# A nanobody at the strand and helix of a BrnT toxin

A phenylalanine sits at the heart of this site, on a β-strand that runs beside a lysine-bearing helix. The target is a BrnT family toxin from Eggerthellaceae, and the binder is a 118-residue nanobody.

Target sequence: MRFEYDQAKSKANLEKHGIDFEEGQRLWGDRNYIQFLVRCRGEERHGILARYGGAVWLAVITYRGSRTRIISIRKATAKEVSIYDKANNR

Starting nanobody: QVQLQESGGGLVQPGGSLRLSCIASGRIDDTYIIGWFRQVPGKERTFVSGIDWKGDTLYYVNSVKGRFTISRDRAKNTVYLQMNSLKPEDTAVYYCAALNQTTTDQYWGQGTQVTVSS

Backbone model:
């Protein structure tokens, strides 16, 4: 998988959420990651729920041809963790 | 509180299509995610695809991306799984499940067999 991202946004994400977009690529190493698509106000948003470093993370992404553009990464909320866990463990 | 009934399974050739339906009875509201799991004999159930009842968020695993489409009809209390480009590895019993996101209660249907074979 080939990734791309804005360097300034990656730096801001590290400051705000404790992970930059280079390290965040490890989320795709979770063989149990869940993809989702959100349609809101006519926009489509794609995302990944994945476990990394003892926590579940949410990455917001867009697809550009064969490349995956990382927009933001944060820790999952309790509700999102529950969705990840139920999809993978029960 | 919630009962689920699947239908639409059957035998289909590789490359074919099936549409699964899951009719929910009882109280269903925007606190629920309804979706599909599948189970091959001797293996654990695995998640396939889901939709929040509000209809804004669709969940799926990578193996079905672009092939399976989940949708719902709120008036009929029904969730559909359109399965296209079916492969032999999609052969399984497909279960409808409902998850209450607030209470984490889970409800399960009885399952419907999907067989993809030449």
């Amino acid at each position: 998988m080939r990734f791309e991202y804005d360097q300034a946004k990656s730096k801001a994400n590290l400051e705000k959420h404790g992970i930059d977009f280079e390290e965040g690529q490890r989320l795709w190493g979770d063989r149990n990651y869940i993809q989702f698509l959100v349609r809101c106000r006519g926009e489509e948003r794609h995302g990944i729920l994945a476990r990394y470093g003892g926590a579940v993370w949410l990455a917001v992404i867009t697809y550009r041809g064969s490349r995956t553009r990382i927009i933001s990464i944060r820790k999952a909320t309790a509700k999102e963790v529950s969705i990840y866990d139920k999809a993978n463990n029960r | 509180q919630v009962q689920l009934q699947e239908s639409g399974g059957g035998l289909v050739q590789p490359g074919g299509s099936l549409r699964l339906s899951c009719i929910a009875s009882g109280r269903i509201d925007d606190t629920y995610i309804i979706g599909w799991f599948r189970q091959v004999p001797g293996k654990e159930r695995t998640f396939v695809s889901g939709i929040d009842w509000k209809g804004d968020t669709l969940y799926y695993v990578n193996s079905v991306k672009g092939r399976f489409t989940i949708s719902r009809d709120r008036a009929k209390n029904t969730v559909y799984l359109q399965m296209n480009s079916l492969k032999p590895e999609d052969t399984a019993v497909y279960y409808c499940a409902a998850l209450n996101q607030t209470t984490t209660d889970q409800y399960w249907g009885q399952g419907t067999q999907v067989t993809v074979s030449s």

Residues are numbered sequentially along each chain, not by an antibody scheme. At the start, the binder's CDR2 loop and adjoining framework pair backbone to backbone with the target strand from Gln35 to Arg39, which carries that phenylalanine, Phe36. CDR1, CDR3 and two framework phenylalanines meet the target helix between Lys79 and Ala87.

Every structure and outcome here is computed by prediction, not measured in an assay. Each design is built on and compared with the template, meaning the best design so far.

## CDR2 and the target strand

If Leu58→Glu goes into the binder, is the complex more or less stable?

Prediction: More stable. The binder's Leu58 makes a backbone hydrogen bond with target Leu37. Glutamate keeps that bond, rests against Leu37 and adds a salt bridge to target Arg39. This charge pairing probably outweighs the losses nearby, where binder Thr57 leaves target Phe36 and binder Tyr60 gives up some contact with target Gln35, which binder Lys65 now touches. Glu58 joins the template.

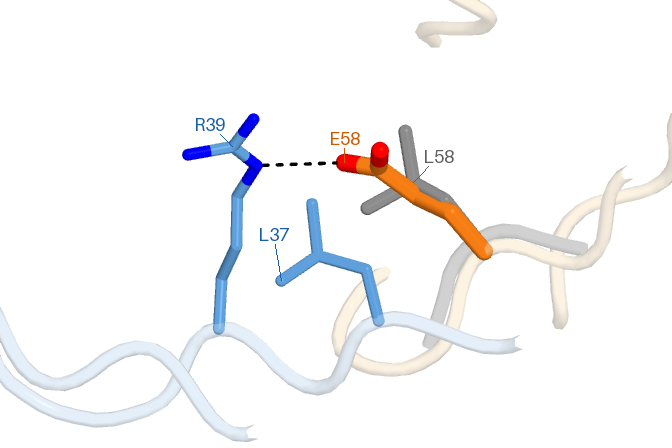
Leu58→Glu beside target Leu37 and Arg39, with the old side chain in gray, the new one in orange and target residues in blue. Throughout, dashed lines are the polar contacts of just the one model drawn; only those that persist from model to model count as bonds in the text.

If you try Tyr59→Arg in the binder, what outcome for binding do you anticipate?

Prediction: A large decline. The binder's Tyr59 lies against target Ile34, Phe36 and Ile83, a hydrophobic patch spanning strand and helix. With arginine, the nanobody can no longer be placed reliably on the target. A flexible, charged side chain is probably a poor replacement for a ring on so greasy a surface. Tyr59 stays.

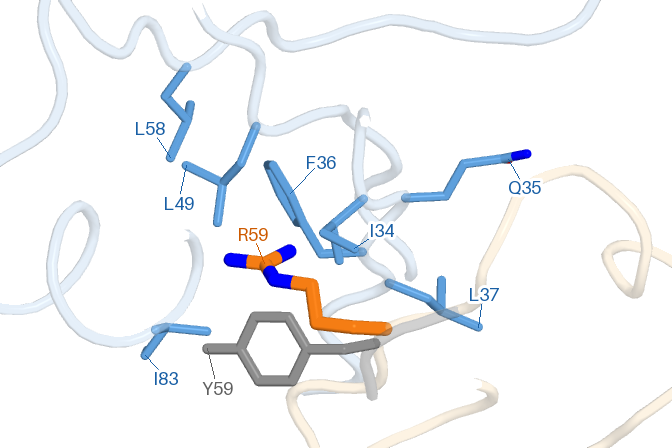
Tyr59→Arg laid onto the template's pose, among target residues including Ile34, Phe36, Leu49 and Ile83.

Is the design with Asp56→Phe and Tyr59→Phe predicted to strengthen or weaken binding?

Prediction: It weakens binding greatly and is set aside. In the template, binder Asp56 bonds through its backbone to target Arg39, while Tyr59 covers the hydrophobic patch. The new design has no dependable bound arrangement. It both trades a small acid for a bulky ring and removes the tyrosine hydroxyl, so neither substitution can be blamed alone.

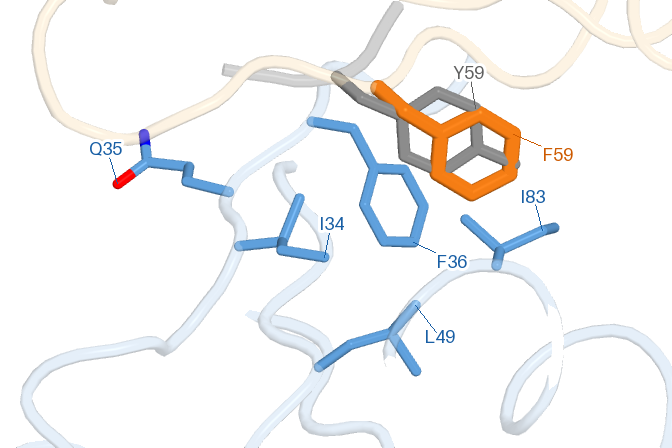
Tyr59→Phe with target Ile34, Gln35, Phe36, Leu49 and Ile83.

Is it true that Ile33→Thr, Asp56→Thr, Glu58→Leu and Tyr59→Trp together leave binding unaffected?

Prediction: No, binding drops sharply, and the template is kept. These binder substitutions put a polar group where Ile33 meets target Ile83, remove both acids near target Arg39 and enlarge the ring over target Phe36. Any of them might contribute, but the modelled complex is too uncertain to show which.

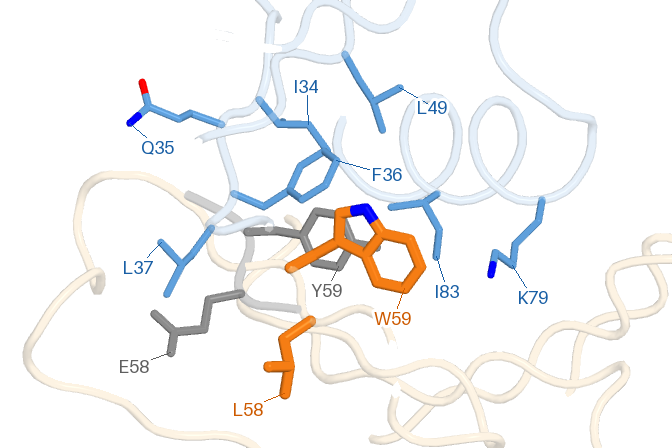
Tyr59→Trp and Glu58→Leu with target residues including Phe36, Leu37, Lys79 and Ile83.

Does Asp56→Asn undermine what the template already does well?

Prediction: Yes, severely, so Asp56 remains for now. The binder's position on the target becomes uncertain. The contacts do not explain this, since the hydrogen bond from binder residue 56 to target Arg39 uses backbone atoms that asparagine also has.

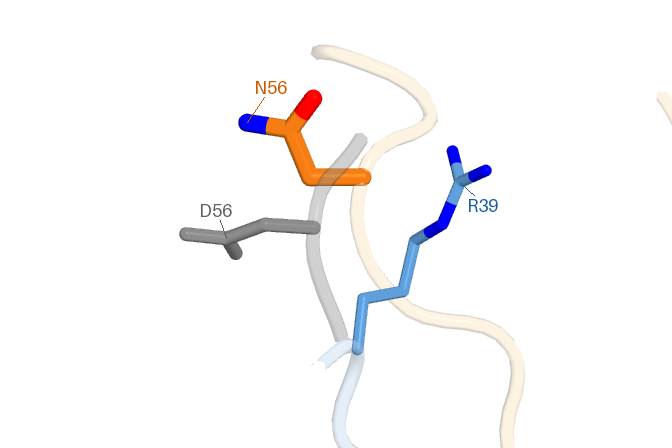
Asp56→Asn next to target Arg39.

Does a design with Asp56→Val and Glu58→Lys bind less well than the template?

Prediction: Yes, far less well, and both substitutions are dropped. No convincing complex emerges. Lysine puts a positive charge where the binder's Glu58 pairs with target Arg39, so repulsion is a plausible cause, although its effect cannot be separated from that of the valine.

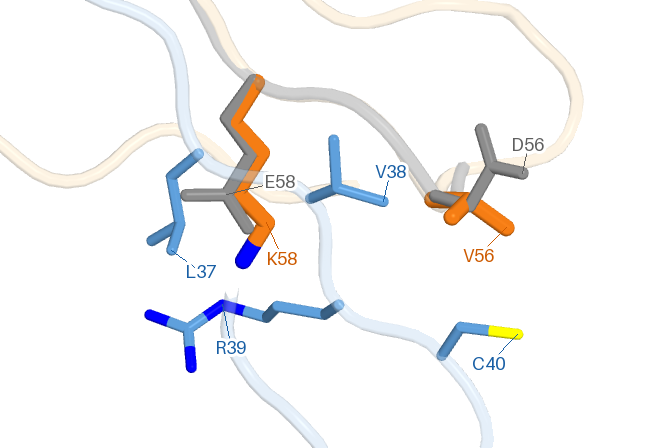
Glu58→Lys and Asp56→Val laid onto the template's pose, along target Leu37, Val38, Arg39 and Cys40.

## The target helix and the patch beside it

If Leu99→Tyr goes into the binder, is the complex more or less stable?

Prediction: Much less stable. Leu99, in the binder's CDR3, leans on Lys86 of the target helix. With tyrosine in this template, the nanobody has no trustworthy placement, which leaves no new contacts to explain the loss. The template is unchanged.

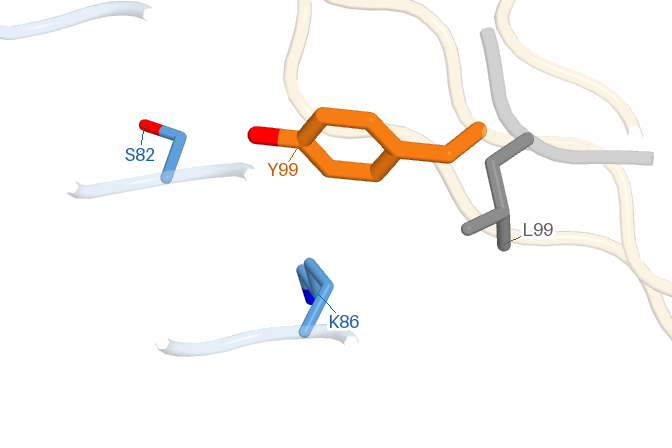
Leu99→Tyr near target Ser82 and Lys86.

What do you anticipate for binding if you try Tyr59→Ser?

Prediction: A steep decline, so the binder keeps Tyr59. Serine offers a hydroxyl but no ring, and is probably too short to cover target Ile34, Phe36 and Ile83. As with arginine, the binding mode is left unresolved, suggesting that this patch needs a broad nonpolar face against it.

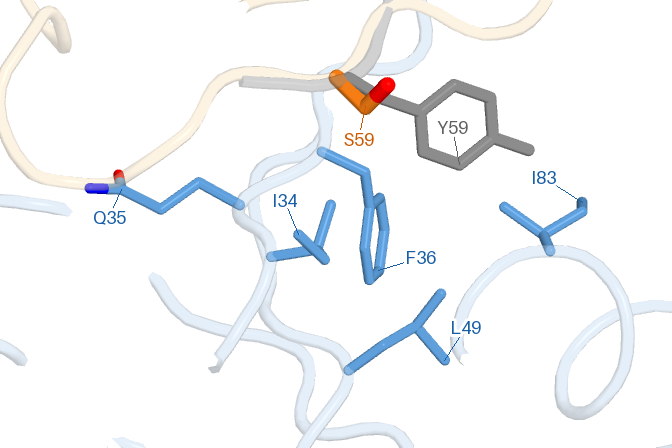
Tyr59→Ser superimposed on the template's pose, with target Ile34, Gln35, Phe36, Leu49 and Ile83.

Is the Thr104→Asn design predicted to strengthen or weaken binding?

Prediction: It strengthens binding, and Asn104 enters the template. Thr104, in the binder's CDR3, only grazes target Lys86. Asparagine brushes both Ser82 and Lys86, while binder Lys65 stops resting on target Tyr63. Such small shifts do not account for the gain. An effect on the shape of the loop is possible, since asparagine allows backbone conformations that β-branched threonine disfavors.

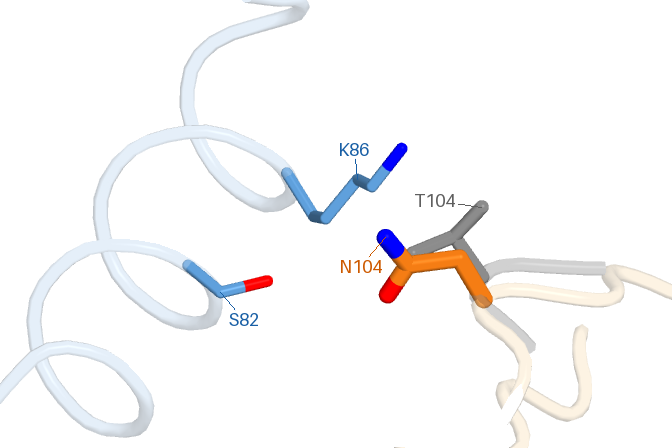
Thr104→Asn near target Ser82 and Lys86.

With Asn104 in place, is it true that Leu99→Tyr leaves binding unaffected?

Prediction: No, binding rises, and Tyr99 is carried forward. Like leucine, the binder's tyrosine lies against target Lys86, whose long hydrocarbon stem can suit a flat ring. The only difference from the earlier Tyr99 design is binder residue 104, so the predicted effect of this substitution depends on the rest of the loop. The contacts do not reveal how.

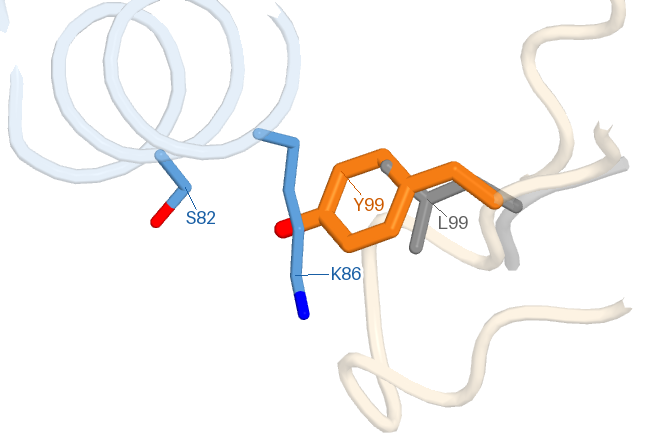
Leu99→Tyr shown with target Ser82 and Lys86.

Do Ile33→Thr, Glu58→Lys, Tyr59→Val and Asn104→Asp undermine what the template does well?

Prediction: Yes, badly, and none is kept. The design yields no credible docked structure. The binder loses the acid that pairs with target Arg39 and the ring over target Phe36, becomes more polar at target Ile83 and gains a charge near target Lys86. The first two changes echo earlier losses, but the individual effects are unknown.

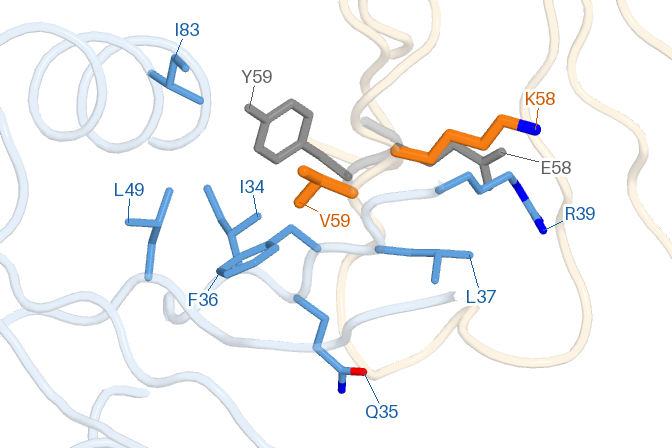
Tyr59→Val and Glu58→Lys overlaid on the template's pose, with target residues including Phe36, Leu37, Arg39 and Ile83.

## The binder loops around target Lys79 and Ile83

Does the Ile33→Leu design bind less well than the template?

Prediction: Yes, less well. Ile33, in the binder's CDR1, sits snugly against target Ile83, whereas leucine hardly reaches it. The two side chains are equal in size, but leucine branches one carbon farther out, so shape is the likely issue. A new hydrogen bond from binder Tyr99 to target Ser82 does not make up the difference, and Ile33 stays.

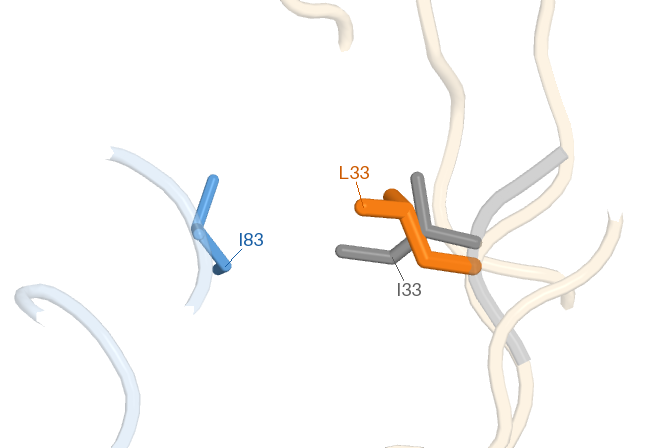
Ile33→Leu opposite target Ile83.

If Asp56→Asn and Gln101→Tyr go in together, is the complex more or less stable?

Prediction: More stable, and both join the template. In the outgoing template, binder Gln101 only skims target Lys79 and Ile83, while tyrosine settles against Lys79. Binder Asn56 keeps the backbone bond to target Arg39. Elsewhere, binder Tyr59 gains contact with target Leu49, and binder Phe37 loses it with target Ala87. Because Asn56 alone does poorly on an earlier template, it is tempting to credit the new ring, but positions 99 and 104 also differ now, so the cause is not isolated.

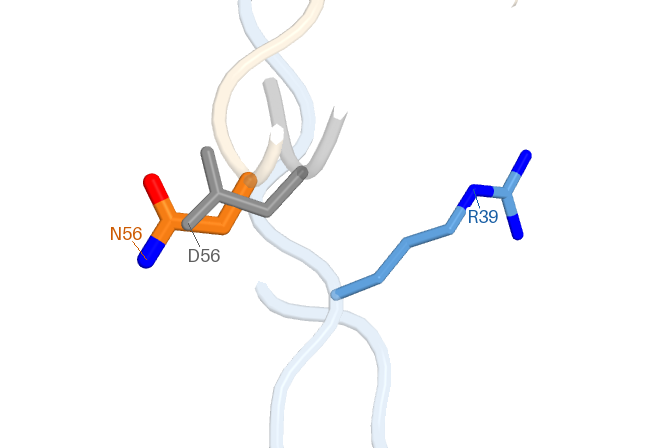
Asp56→Asn shown with target Arg39.

If you try Asn104→Tyr, what outcome for binding do you anticipate?

Prediction: A large decline. Binder Asn104 has no consistent target contact in this template, yet with tyrosine the whole complex becomes doubtful. No lost contact at this position explains that. Together with the threonine result, it suggests that residue 104 acts indirectly, perhaps through the conformation of CDR3. Asn104 is retained.

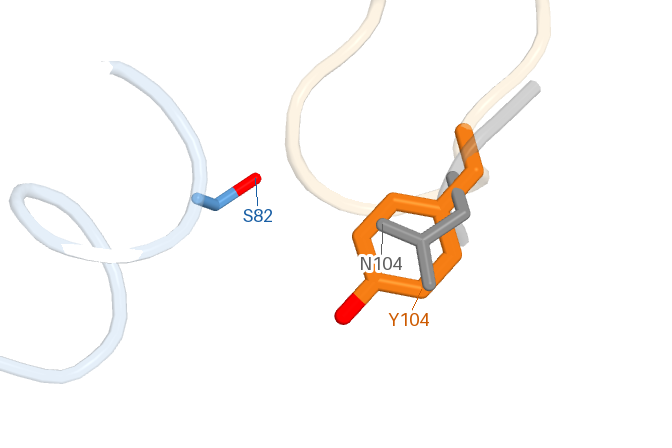
Asn104→Tyr near target Ser82.

Is the design with Asp30→Ser, Ile33→Val, Asp52→Glu and Tyr99→Phe predicted to strengthen or weaken binding?

Prediction: It strengthens binding, and all four pass into the template. Binder residue 30 has no lasting target contact in either form. Val33 still meets target Ile83, Glu52 preserves the salt bridge that Asp52 makes with target Lys79, and Phe99 covers target Ser82 and Lys86 as tyrosine does. With the same partners throughout, the contacts do not explain the gain, and no single substitution can claim it. Each contacting position does keep its chemistry: a β-branched hydrophobe, an acid and an aromatic ring.

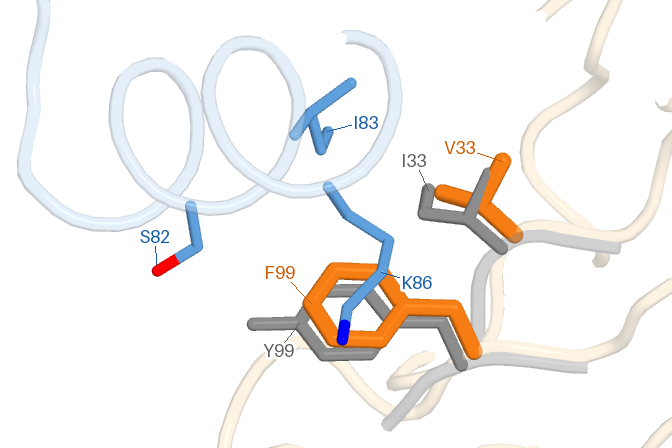
Tyr99→Phe and Ile33→Val with target Ser82, Ile83 and Lys86.

## Tyrosines of CDR3 and CDR2

Is it true that Tyr101→Phe leaves binding unaffected?

Prediction: Yes, essentially unaffected. The binder's phenylalanine still lies along target Lys79 and also reaches target Ile83. The hydroxyl therefore seems dispensable here, but with no clear gain the template keeps Tyr101.

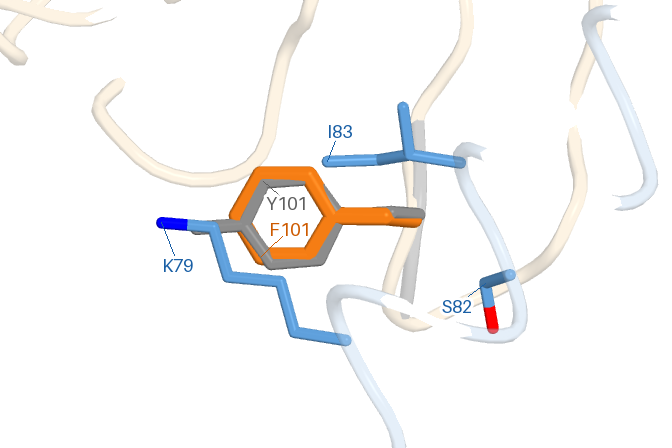
Tyr101→Phe with target Lys79, Ser82 and Ile83.

Does Tyr101→Asn undermine what the template already does well?

Prediction: Yes, it does, and it is not adopted. Asparagine exchanges the contact with target Lys79 for a hydrogen bond to target Ser82. Binder Tyr59 also loses touch with target Leu49, and binder Gln106 loses its hydrogen bond to target Lys86. A small polar group, which must compete with water for its partner, apparently cannot replace the surface of a ring.

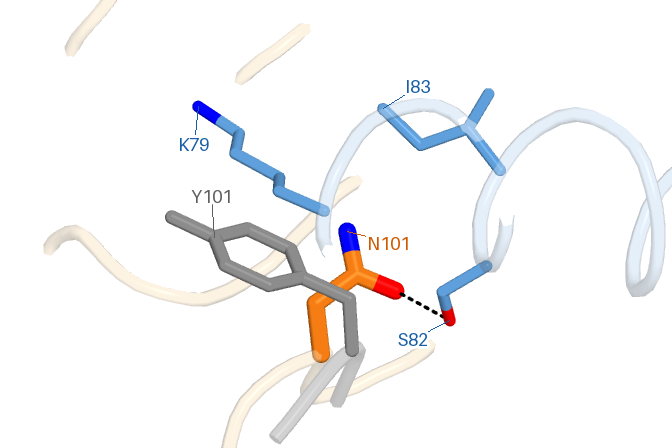
Tyr101→Asn with target Lys79, Ser82 and Ile83.

Does the Tyr101→Trp design bind less well than the template?

Prediction: No, about as well. The larger ring rests on target Lys79 just as tyrosine does. Since three aromatic residues perform alike, binder position 101 seems to need a flat face more than a particular size. Tyr101 stays.

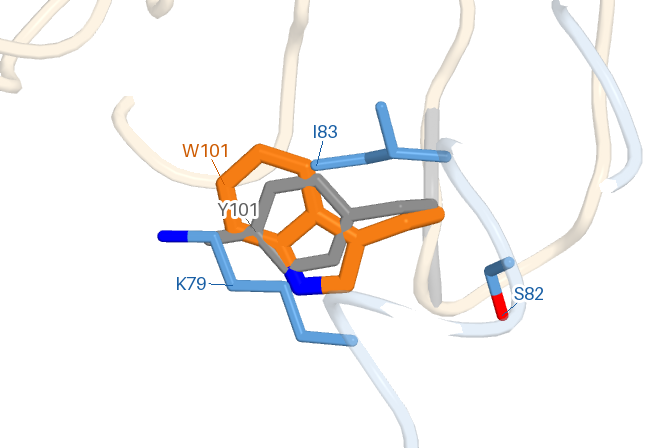
Tyr101→Trp with target Lys79, Ser82 and Ile83.

If Tyr59→Pro goes into the binder, is the complex more or less stable?

Prediction: Far less stable, so the template stands. Binder Tyr59 covers target Phe36, Leu49 and Ile83, whereas proline makes only glancing contact with Gln35, Phe36 and Leu37. The backbone bonds from binder Asn56 and Glu58 to target Arg39 and Leu37 disappear, and binder Thr57 leaves target Val38. Binder Tyr60 picks up target Ile34, Phe36 and Ile83 without rescuing the design. Proline fits β-strands poorly, so it probably disrupts the pairing as well as removing the aromatic face.

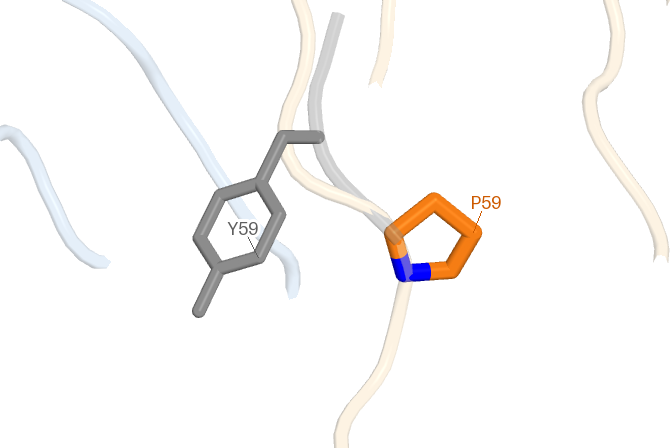
Tyr59→Pro, with the template binder laid onto the new pose.

## The interface as a whole

The best design overall is the template formed by adding Ser30, Val33, Glu52 and Phe99 to the earlier Asn56, Glu58, Tyr101 and Asn104. It is predicted to bind far better than the starting nanobody, and its interface is modelled with confidence.

Final nanobody: QVQLQESGGGLVQPGGSLRLSCIASGRIDSTYVIGWFRQVPGKERTFVSGIEWKGNTEYYVNSVKGRFTISRDRAKNTVYLQMNSLKPEDTAVYYCAAFNYTTNDQYWGQGTQVTVSS

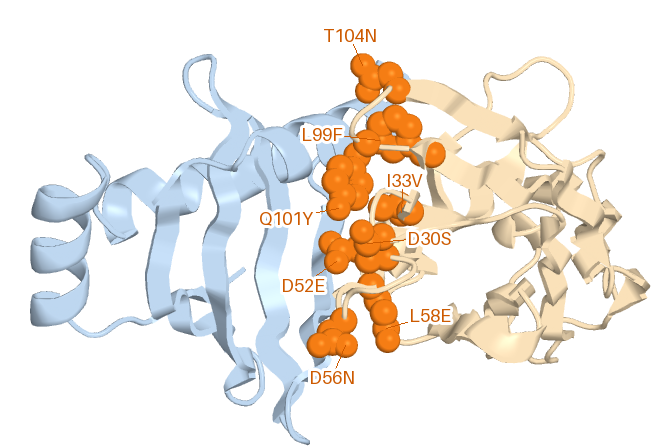
The whole final complex, with the target in pale blue, the binder in pale orange and side chains that differ from the start as orange spheres.

Along the target strand, the predictions favor backbone pairing from binder positions 56, 58 and 60 to target Arg39, Leu37 and Gln35. They favor glutamate at binder position 58 for the salt bridge with Arg39, and tyrosine at 59 over target Phe36, Leu49 and Ile83. Every design that replaces this tyrosine fares far worse, although the other aromatic residues appear only alongside further substitutions.

Along the target helix, the favored binder has isoleucine or valine at 33 against Ile83, an acid at 52 and an aromatic ring at 101 against Lys79, and a ring at 99 over Ser82 and Lys86, accompanied by asparagine at 104. The binder's Phe37 and Phe47 cover target Ala87, though no design tests them.

The predictions argue against arginine, serine or proline at binder position 59, leucine at 33, asparagine at 101, tyrosine at 104 and, less certainly, lysine at 58. They also favor judging a substitution in context, since Asn56 and Tyr99 each appear in both a much poorer design and an improved one.